A proline set within a helix is the most distinctive residue of this site, with acidic and polar side chains to one side of it and an isoleucine to the other. The target is a bacterial WXG100 family type VII secretion target, and the binder is an antibody Fv.

Target sequence: MFSGIFKLVFALLEGVVQQIMSQVRVIEDGVTSPLRAIVGQVVSGAWRGDGANRFVDEMSSEVIPLLINIMNINQGYASAIGRSAERMRQAERQATQAAQTLVDVFGQIY

Starting design: VH: EVQLVESGGGLVQPGGSLRLSCAASGFTFSSYSYHWVRQAPGKGLEWVAAIYLRRGRTYYADSVKGRFTISADTSKNTAYLQMNSLRAEDTAVYYCSRPENMFGLGVWGQGTLVTVSS VL: DIQMTQSPSSLSASVGDRVTITCRASQDIDDLLAWYQQKPGKAPKLLIYSADSLQSGVPSRFSGSRSGTDFTLTISSLQPEDFATYYCQQGLDKPWTFGQGTKVEIK

Co-folded model of the target and the binder:
């Protein structure tokens, strides 16, 4: 009933969502979480001095906030794309039902 | 002892200018960012500006952007807030602060009062 | 800008009471939240950083917690020196923003 183009578009949108969420996990697991742990060790006294103080200040108030914002933005994109894909599935289901109703009506006449 | 001391507050007419100073002592000045936080009489706290000394990055609240300039002179262990085009709503006690743990502002000065009035 | 909605605006309590103050962020700020105490005519004093980490020199009766975008400051047994105004502050986005404050008064 519906063209293969709708199925292809759904698959592409779902793939993009999965790729975006994979990147969020890479940033969290590979950068943000280890960086928080290192900053925590420095705060607890594992490294001392002016370099350590500057590291804690810049990491906690500039860099880590930036990483969190990057992850939040990407999760927002994934959510928006997912909602668009769901709206497209809903429209496809409604059009399929309408087309089947027309087929049934014509079958009754002809 | 770790200390921040503000100065330069006073009475000024709308449209006027003032420069606040934040003198630091008891720690290495260049190892921290410096933040200005203000409090209007009987009101809450409002973050105003920050400077990060490595590469001189600055940040401003929208209410002061274009009118206020934060700066620092490491040779004098002092941060500054240049306030231009002052308005009545800029009337406040101005605190200087720096982080102590994470982003938490753990060191504060005593504050300096700025009154903008005709 | 991230809005920090603090409640209640004021409360009355007796020495020994358990006091809770809440702060809600307008978006996810992770654990980037600090709590401050301010007494009249004085600068604010940092109590809690990173939502639940106690600042050095702050009594253990103070604690912080997070549930999503809701943050809570708790004083387990209120002392005479705890009558003050309390502020939360988010550290995710510049401009950093504070809650409007909670005044804790003696009953």
């Amino acid at each position: 009933m519906f063209s293969g183009i709708f199925k292809l578009v759904f698959a592409l949108l779902e793939g993009v969502v999965q790729q975006i969420m994979s990147q969020v996990r890479v940033i969290e697991d590979g950068v943000t979480s280890p960086l928080r742990a290192i900053v925590g060790q420095v705060v607890s006294g594992a490294w001392r001095g002016d370099g350590a103080n500057r590291f804690v200040d810049e990491m906690s108030s500039e860099v880590i906030p930036l990483l969190i914002n990057i992850m939040n933005i990407n999760q927002g994109y994934a959510s928006a794309i997912g909602r668009s894909a769901e709206r497209m599935r809903q429209a496809e289901r409604q059009a399929t039902q309408a087309a089947q109703t027309l087929v049934d009506v014509f079958g009754q006449i002809y | 002892e770790v200390q921040l001391v503000e100065s330069g507050g006073g009475l000024v007419q709308p449209g006027g200018s003032l420069r606040l100073s934040c003198a630091a002592s008891g720690f290495t000045f260049s190892s921290y960012s410096y933040h200005w936080v203000r409090q209007a009489p009987g009101k809450g706290l409002e973050w105003v500006a920050a400077i990060y000394l490595r590469r001189g990055r600055t940040y401003y609240a929208d209410s002061v952007k274009g009118r206020f300039t934060i700066s620092a002179d490491t040779s004098k262990n002092t941060a500054y807030l240049q306030m231009n085009s002052l308005r009545a709503e800029d009337t406040a006690v101005y605190y200087c602060s720096r982080p102590e743990n994470m982003f938490g502002l753990g060191v504060w000065g005593q504050g300096t009062l700025v009154t903008v009035s005709s | 800008d991230i809005q920090m909605t603090q409640s209640p605006s004021s409360l009355s309590a007796s020495v020994g009471d358990r006091v809770t103050i809440t702060c809600r962020a307008s978006q996810d700020i992770d654990d980037l939240l600090a709590w401050y105490q301010q007494k009249p005519g004085k600068a604010p004093k940092l109590l809690i950083y990173s939502a639940d980490s106690l600042q050095s020199g702050v009594p253990s009766r103070f604690s912080g917690s997070r549930s999503g975008t809701d943050f809570t400051l708790t004083i387990s047994s209120l002392q005479p020196e705890d009558f003050a105004t309390y502020y939360c502050q988010q550290g995710l986005d510049k401009p950093w923003t504070f809650g409007q404050g909670t005044k804790v008064e003696i009953k």

All structures here are computed, and every change in binding reflects how a prediction model rates the interface, not a measurement. HC and LC mark the antibody's heavy and light chains, numbered sequentially rather than by an antibody scheme. Residues without either label belong to the target.

The first trial changes HC Y to P at position 52, in CDR-H2, where the tyrosine hydrogen-bonds to S61 and rests against E62. The modelled interface improves, and the edit is carried forward. The proline only grazes E62 and HC R57 loses its salt bridge there, but HC N101 now meets V43 and HC F103 settles against S60 and I64. Removing the ring may let CDR-H3 seat better.

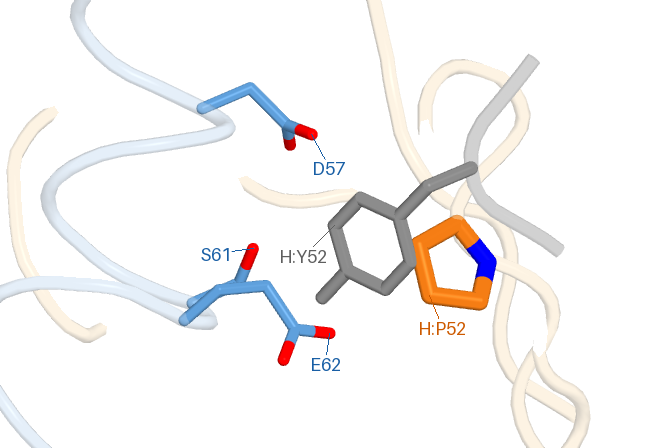
HC Y to P at position 52 near D57, S61 and E62, with the old side chain gray, the new one orange and target residues blue. Throughout, dashed lines are the polar contacts of just the one model drawn; the text counts only contacts that most of the models share.

Trial 2 makes LC L to A at position 92, shortening a CDR-L3 leucine that lies across P65, I68 and N69. The modelled interface deteriorates sharply, with no reliable docking. Alanine is probably too short to cover this largely nonpolar patch.

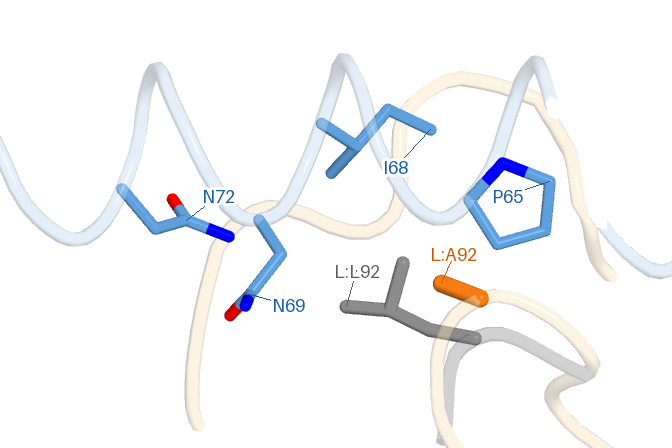
LC L to A at position 92, with P65, I68, N69 and N72.

Trial 3 combines HC Y to Q at position 32, HC S to Y at position 33 and LC D to L at position 31. The original residues hydrogen-bond to N53, hydrogen-bond to D57 and pair with R36, respectively. The modelled interface deteriorates severely, and the antibody has no dependable placement. Lost polar contacts or crowding near D57 could be responsible, but the edits cannot be separated.

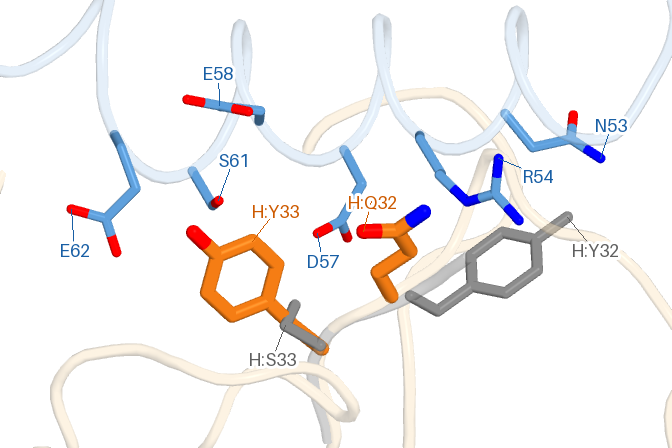
HC Y to Q at position 32 and S to Y at position 33, overlaid on the earlier pose near N53 and D57.

In trial 4, HC Y to L at position 32 comes with LC L to R at position 32 and LC Y to D at position 49. The HC tyrosine bonds to N53, the leucine covers P65 and I68, and the LC framework tyrosine brushes V43. Again the modelled interface deteriorates badly and the pose is uncertain. Placing charges beside nonpolar residues is one plausible cause, and losing the N53 bond is another.

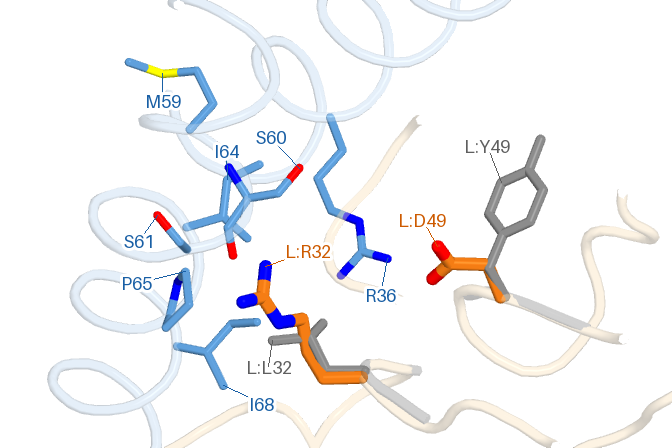
LC L to R at position 32 and Y to D at position 49, overlaid on the earlier pose with R36, I64, P65 and I68.

Trial 5 pairs HC R to Y at position 54 with LC G to L at position 91. In the running best, that arginine lies against the target's own R54, positive beside positive, while the glycine skims P65. The modelled interface improves, and both edits stay. The tyrosine lies along R54, D57 and E58 and hydrogen-bonds to the side chain and backbone of D57, and HC R55 gains a salt bridge to E62. The leucine still only skims P65, so relieved repulsion and the tyrosine's contacts are the likelier explanation, though neither edit is tested alone.

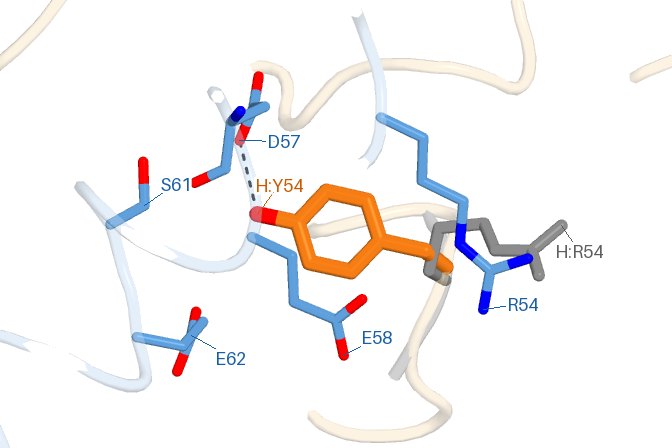
HC R to Y at position 54, with target R54, D57 and E58.

Trial 6 brings HC Y to T at position 59, HC P to Y at position 99 and LC K to N at position 94. The tyrosine and lysine both engage E62, the lysine also bonds to the S61 backbone, and the proline rests on D57. The modelled interface deteriorates markedly. HC Y99 reaches D57, S60 and S61, but the threonine and asparagine make no lasting contact. Stripping partners from E62 may outweigh anything the new ring adds.

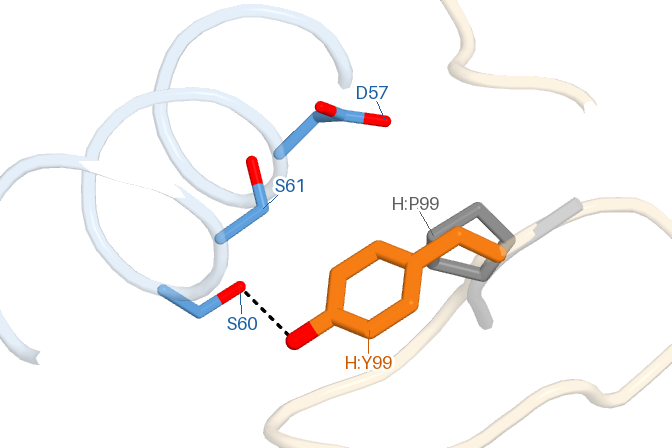
HC P to Y at position 99, with D57, S60 and S61.

Trial 7 is LC D to T at position 28, a CDR-L1 residue whose backbone hydrogen-bonds to N72. The modelled interface is essentially unchanged, and the running best stands. Threonine scarcely reaches N72, suggesting that this peripheral bond contributes little.

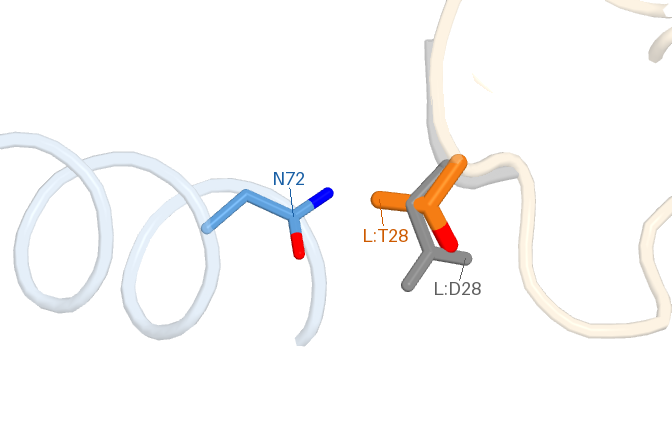
LC D to T at position 28, beside N72.

Trial 8 changes only HC S to L at position 33, where the serine bonds to D57 through both backbone and side chain. The modelled interface deteriorates steeply, leaving no credible pose. Leucine has no hydroxyl to offer the carboxylate and probably crowds it too.

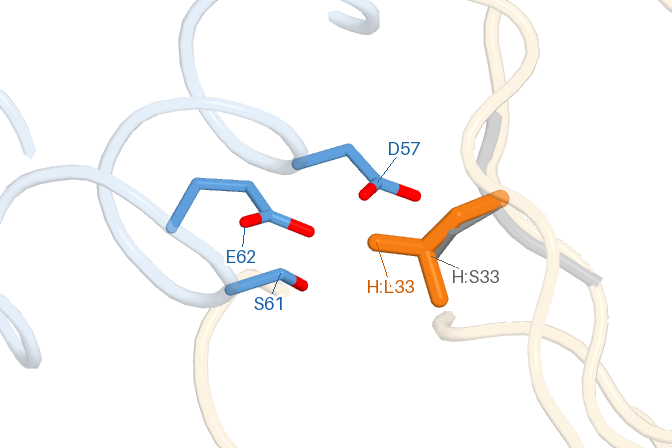
HC S to L at position 33, overlaid on the earlier pose with D57, S61 and E62.

Trial 9 makes HC S to R at position 31 and HC Y to L at position 54. Both original residues touch target R54, and the tyrosine also engages D57 and E58. There is a large deterioration in the modelled interface, and the docking is unresolved. The arginine could restore like-charge repulsion, while leucine cannot make the tyrosine's hydrogen bonds; either might be enough.

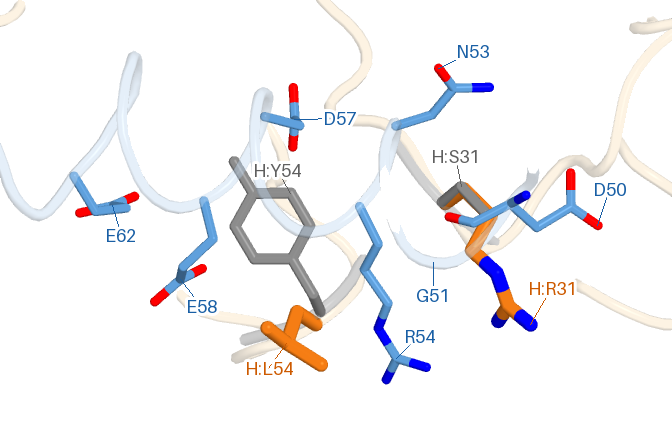
HC S to R at position 31 and Y to L at position 54, near target R54, D57 and E58.

With trial 10 comes HC F to L at position 103, a CDR-H3 ring lying on S60 and I64. The modelled interface deteriorates heavily. Leucine keeps S60 but loses I64, and HC P99, HC N101 and HC M102 each shed a contact. The ring's reach seems to steady the whole loop.

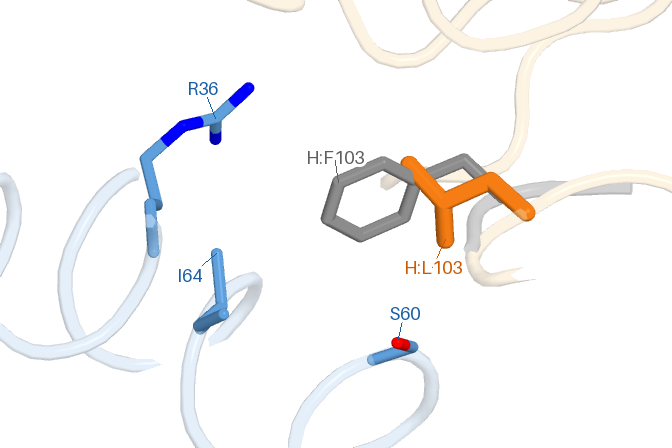
HC F to L at position 103, with R36, S60 and I64.

Trial 11 combines HC Y to F at position 54, LC D to E at position 28 and LC D to I at position 30. These residues hydrogen-bond to D57, bond through the backbone to N72, and pair with R36 while touching I68, respectively. The modelled interface deteriorates. Packing survives, as does the N72 bond, but phenylalanine loses the D57 hydrogen bonds and isoleucine loses the R36 salt bridge. Those polar losses are the likely cost, in unknown proportions.

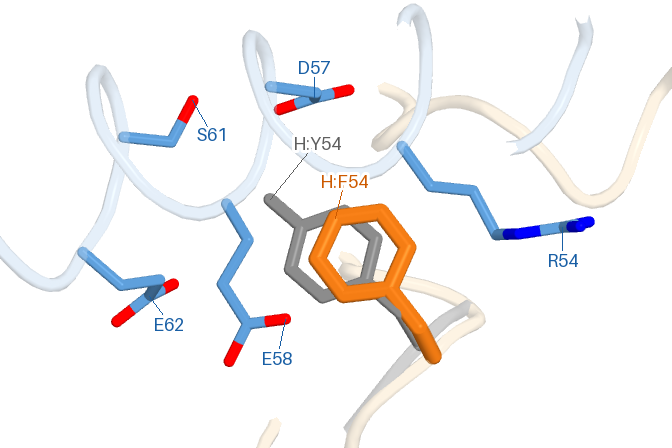
HC Y to F at position 54, with target R54, D57 and E58.

Trial 12 tries HC S to D at position 33, HC F to Y at position 103 and LC D to G at position 31, replacing partners of D57, of S60 and I64, and of R36. The modelled interface deteriorates drastically, with no trustworthy pose. An aspartate facing D57 should be repelled, although the added hydroxyl and the lost salt bridge may also contribute.

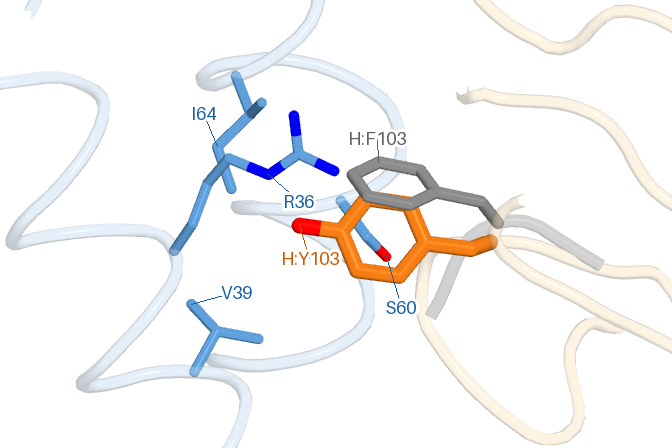
HC F to Y at position 103, overlaid on the earlier pose with R36, V39, S60 and I64.

In trial 13, HC R to T at position 55 accompanies LC L to M at position 92. The arginine pairs with E62, and the leucine covers P65, I68 and N69. Once more the modelled interface deteriorates greatly and no pose is secure. Threonine cannot form the salt bridge, and flexible methionine may fit less snugly than branched leucine, but the blame cannot be divided.

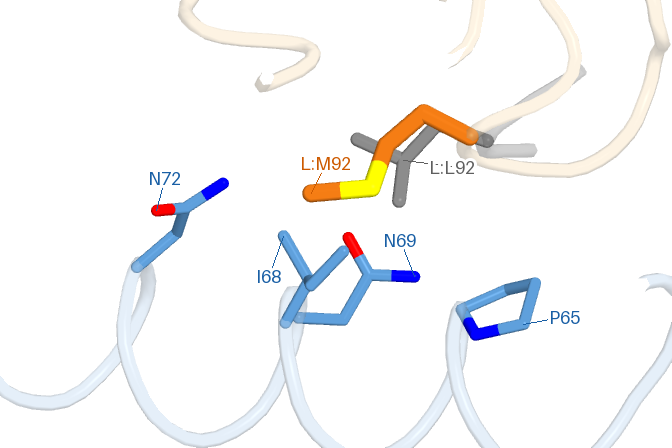
LC L to M at position 92, overlaid on the earlier pose with P65, I68, N69 and N72.

Trial 14 makes LC D to E at position 30 and LC L to I at position 91. The aspartate pairs with R36 and touches I68, while the leucine brushes P65. The modelled interface deteriorates sharply. Isoleucine touches just as lightly, and glutamate keeps I68 but loses R36 and approaches target E28. The longer acid may be trading attraction for repulsion, though it is not tested alone.

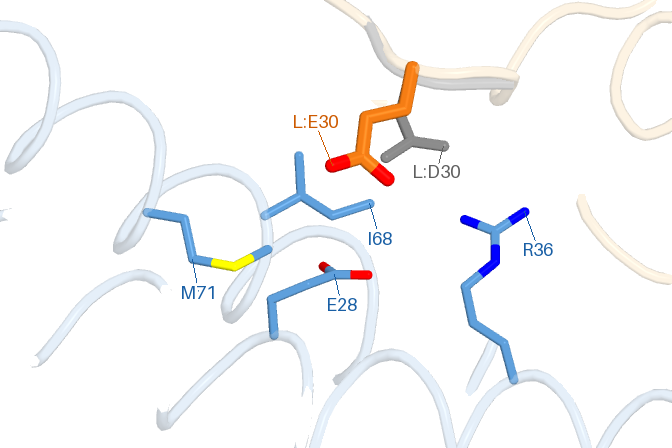
LC D to E at position 30, with target E28, R36 and I68.

Trial 15 is HC T to N at position 28, where threonine touches and hydrogen-bonds to D50. The modelled interface holds level, so the edit is not kept. Asparagine makes the same contacts, suggesting that either small donor will serve.

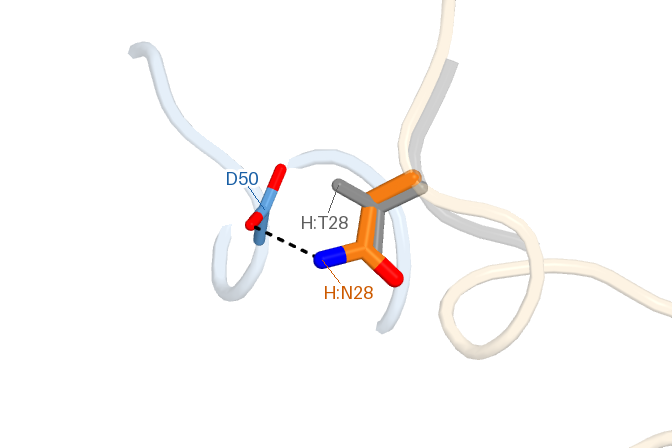
HC T to N at position 28, beside D50.

Trial 16 combines HC N to G at position 101, LC D to N at position 28 and LC D to I at position 93. The original residues rest on V43, bond through the backbone to N72, and hydrogen-bond to N69, respectively. The modelled interface improves, making this the running best. Glycine lightly touches V43, V56 and S60, the asparagine adds packing and a side-chain bond to N72, and isoleucine lies against N69. Removing a polar group beside the valines or shedding negative charge might help, but no edit can be credited individually.

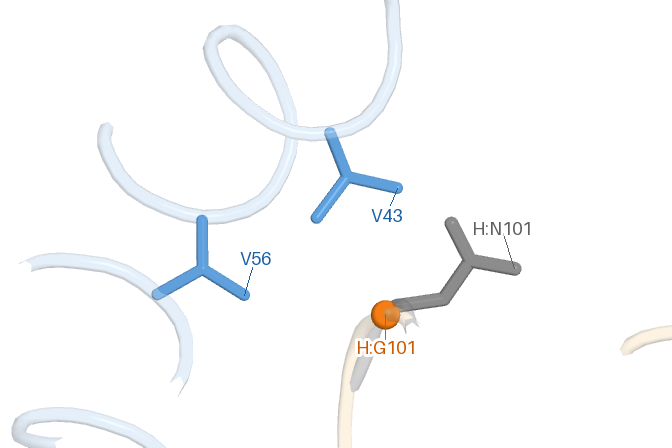
HC N to G at position 101, with V43 and V56.

Trial 17 pairs HC S to N at position 33 with LC N to F at position 28, altering hydrogen-bond partners of D57 and N72. The modelled interface deteriorates. Both backbone bonds persist and phenylalanine lies on I68 and N72, but both original side-chain bonds go, and HC N33 bonds to S61 instead. HC Y54 also loses its bonds to D57, so disruption around that aspartate is the likelier cause.

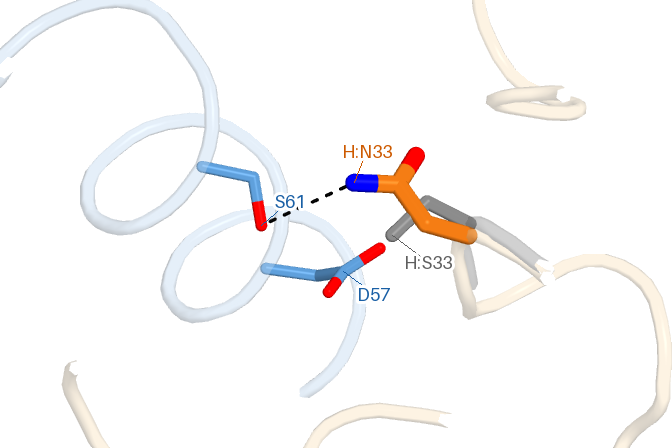
HC S to N at position 33, with D57 and S61.

Trial 18 changes LC N to M at position 28, where the asparagine packs against and hydrogen-bonds to N72. The modelled interface stays about the same, and asparagine is retained. Methionine keeps only the backbone bond, which implies that the asparagine's extra contacts add little.

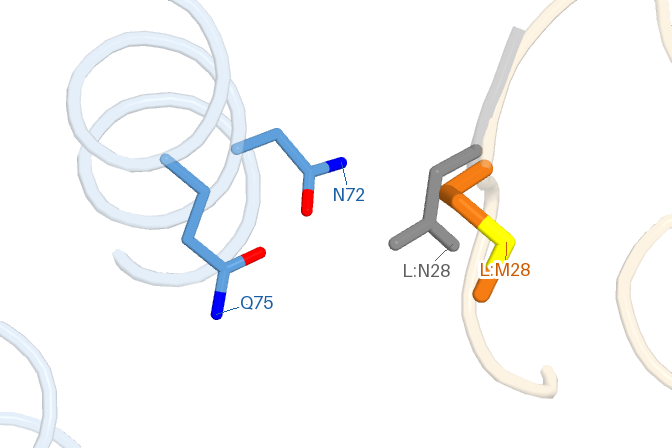
LC N to M at position 28, with N72 and Q75.

The best design overall is the one from trial 16, carrying HC P52, HC Y54, HC G101, LC N28, LC L91 and LC I93. Its modelled interface is greatly improved over the start, though the prediction is only moderately confident.

Final design: VH: EVQLVESGGGLVQPGGSLRLSCAASGFTFSSYSYHWVRQAPGKGLEWVAAIPLYRGRTYYADSVKGRFTISADTSKNTAYLQMNSLRAEDTAVYYCSRPEGMFGLGVWGQGTLVTVSS VL: DIQMTQSPSSLSASVGDRVTITCRASQNIDDLLAWYQQKPGKAPKLLIYSADSLQSGVPSRFSGSRSGTDFTLTISSLQPEDFATYYCQQLLIKPWTFGQGTKVEIK

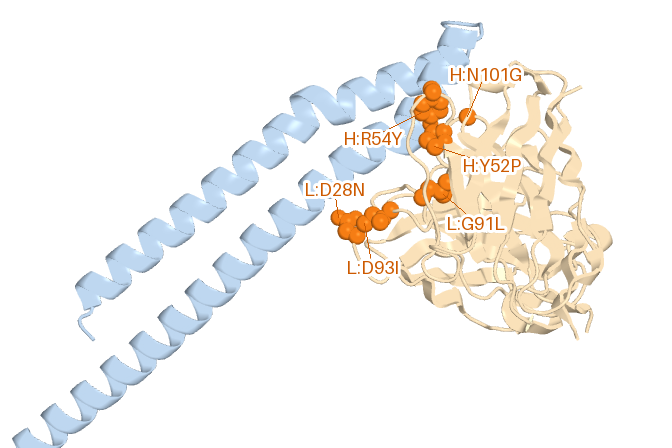
The final complex, with the target pale blue, the binder pale orange and side chains that differ from the start as orange spheres.

The predictions favor a binder that meets the target's acidic stretch with well-placed donors: a small serine at HC 33 and a tyrosine at HC 54 for D57, with HC R55, HC Y59 and LC K94 around E62. Beside these they favor nonpolar cover, with an aromatic ring at HC 103 on I64 and leucine at LC 92 on P65 and I68. Proline is preferred to tyrosine at HC 52. Edits made in groups suggest, less firmly, keeping HC Y32 on N53, LC L32 on P65 and I68, and a short acid at LC 30 for R36. HC 28 and LC 28, at the edges, accept some variation.

The predictions disfavor bulk at HC 33 and smaller side chains at HC 103 or LC 92. They also suggest avoiding like charges: a base beside target R54, or an acid facing D57 or reaching toward target E28.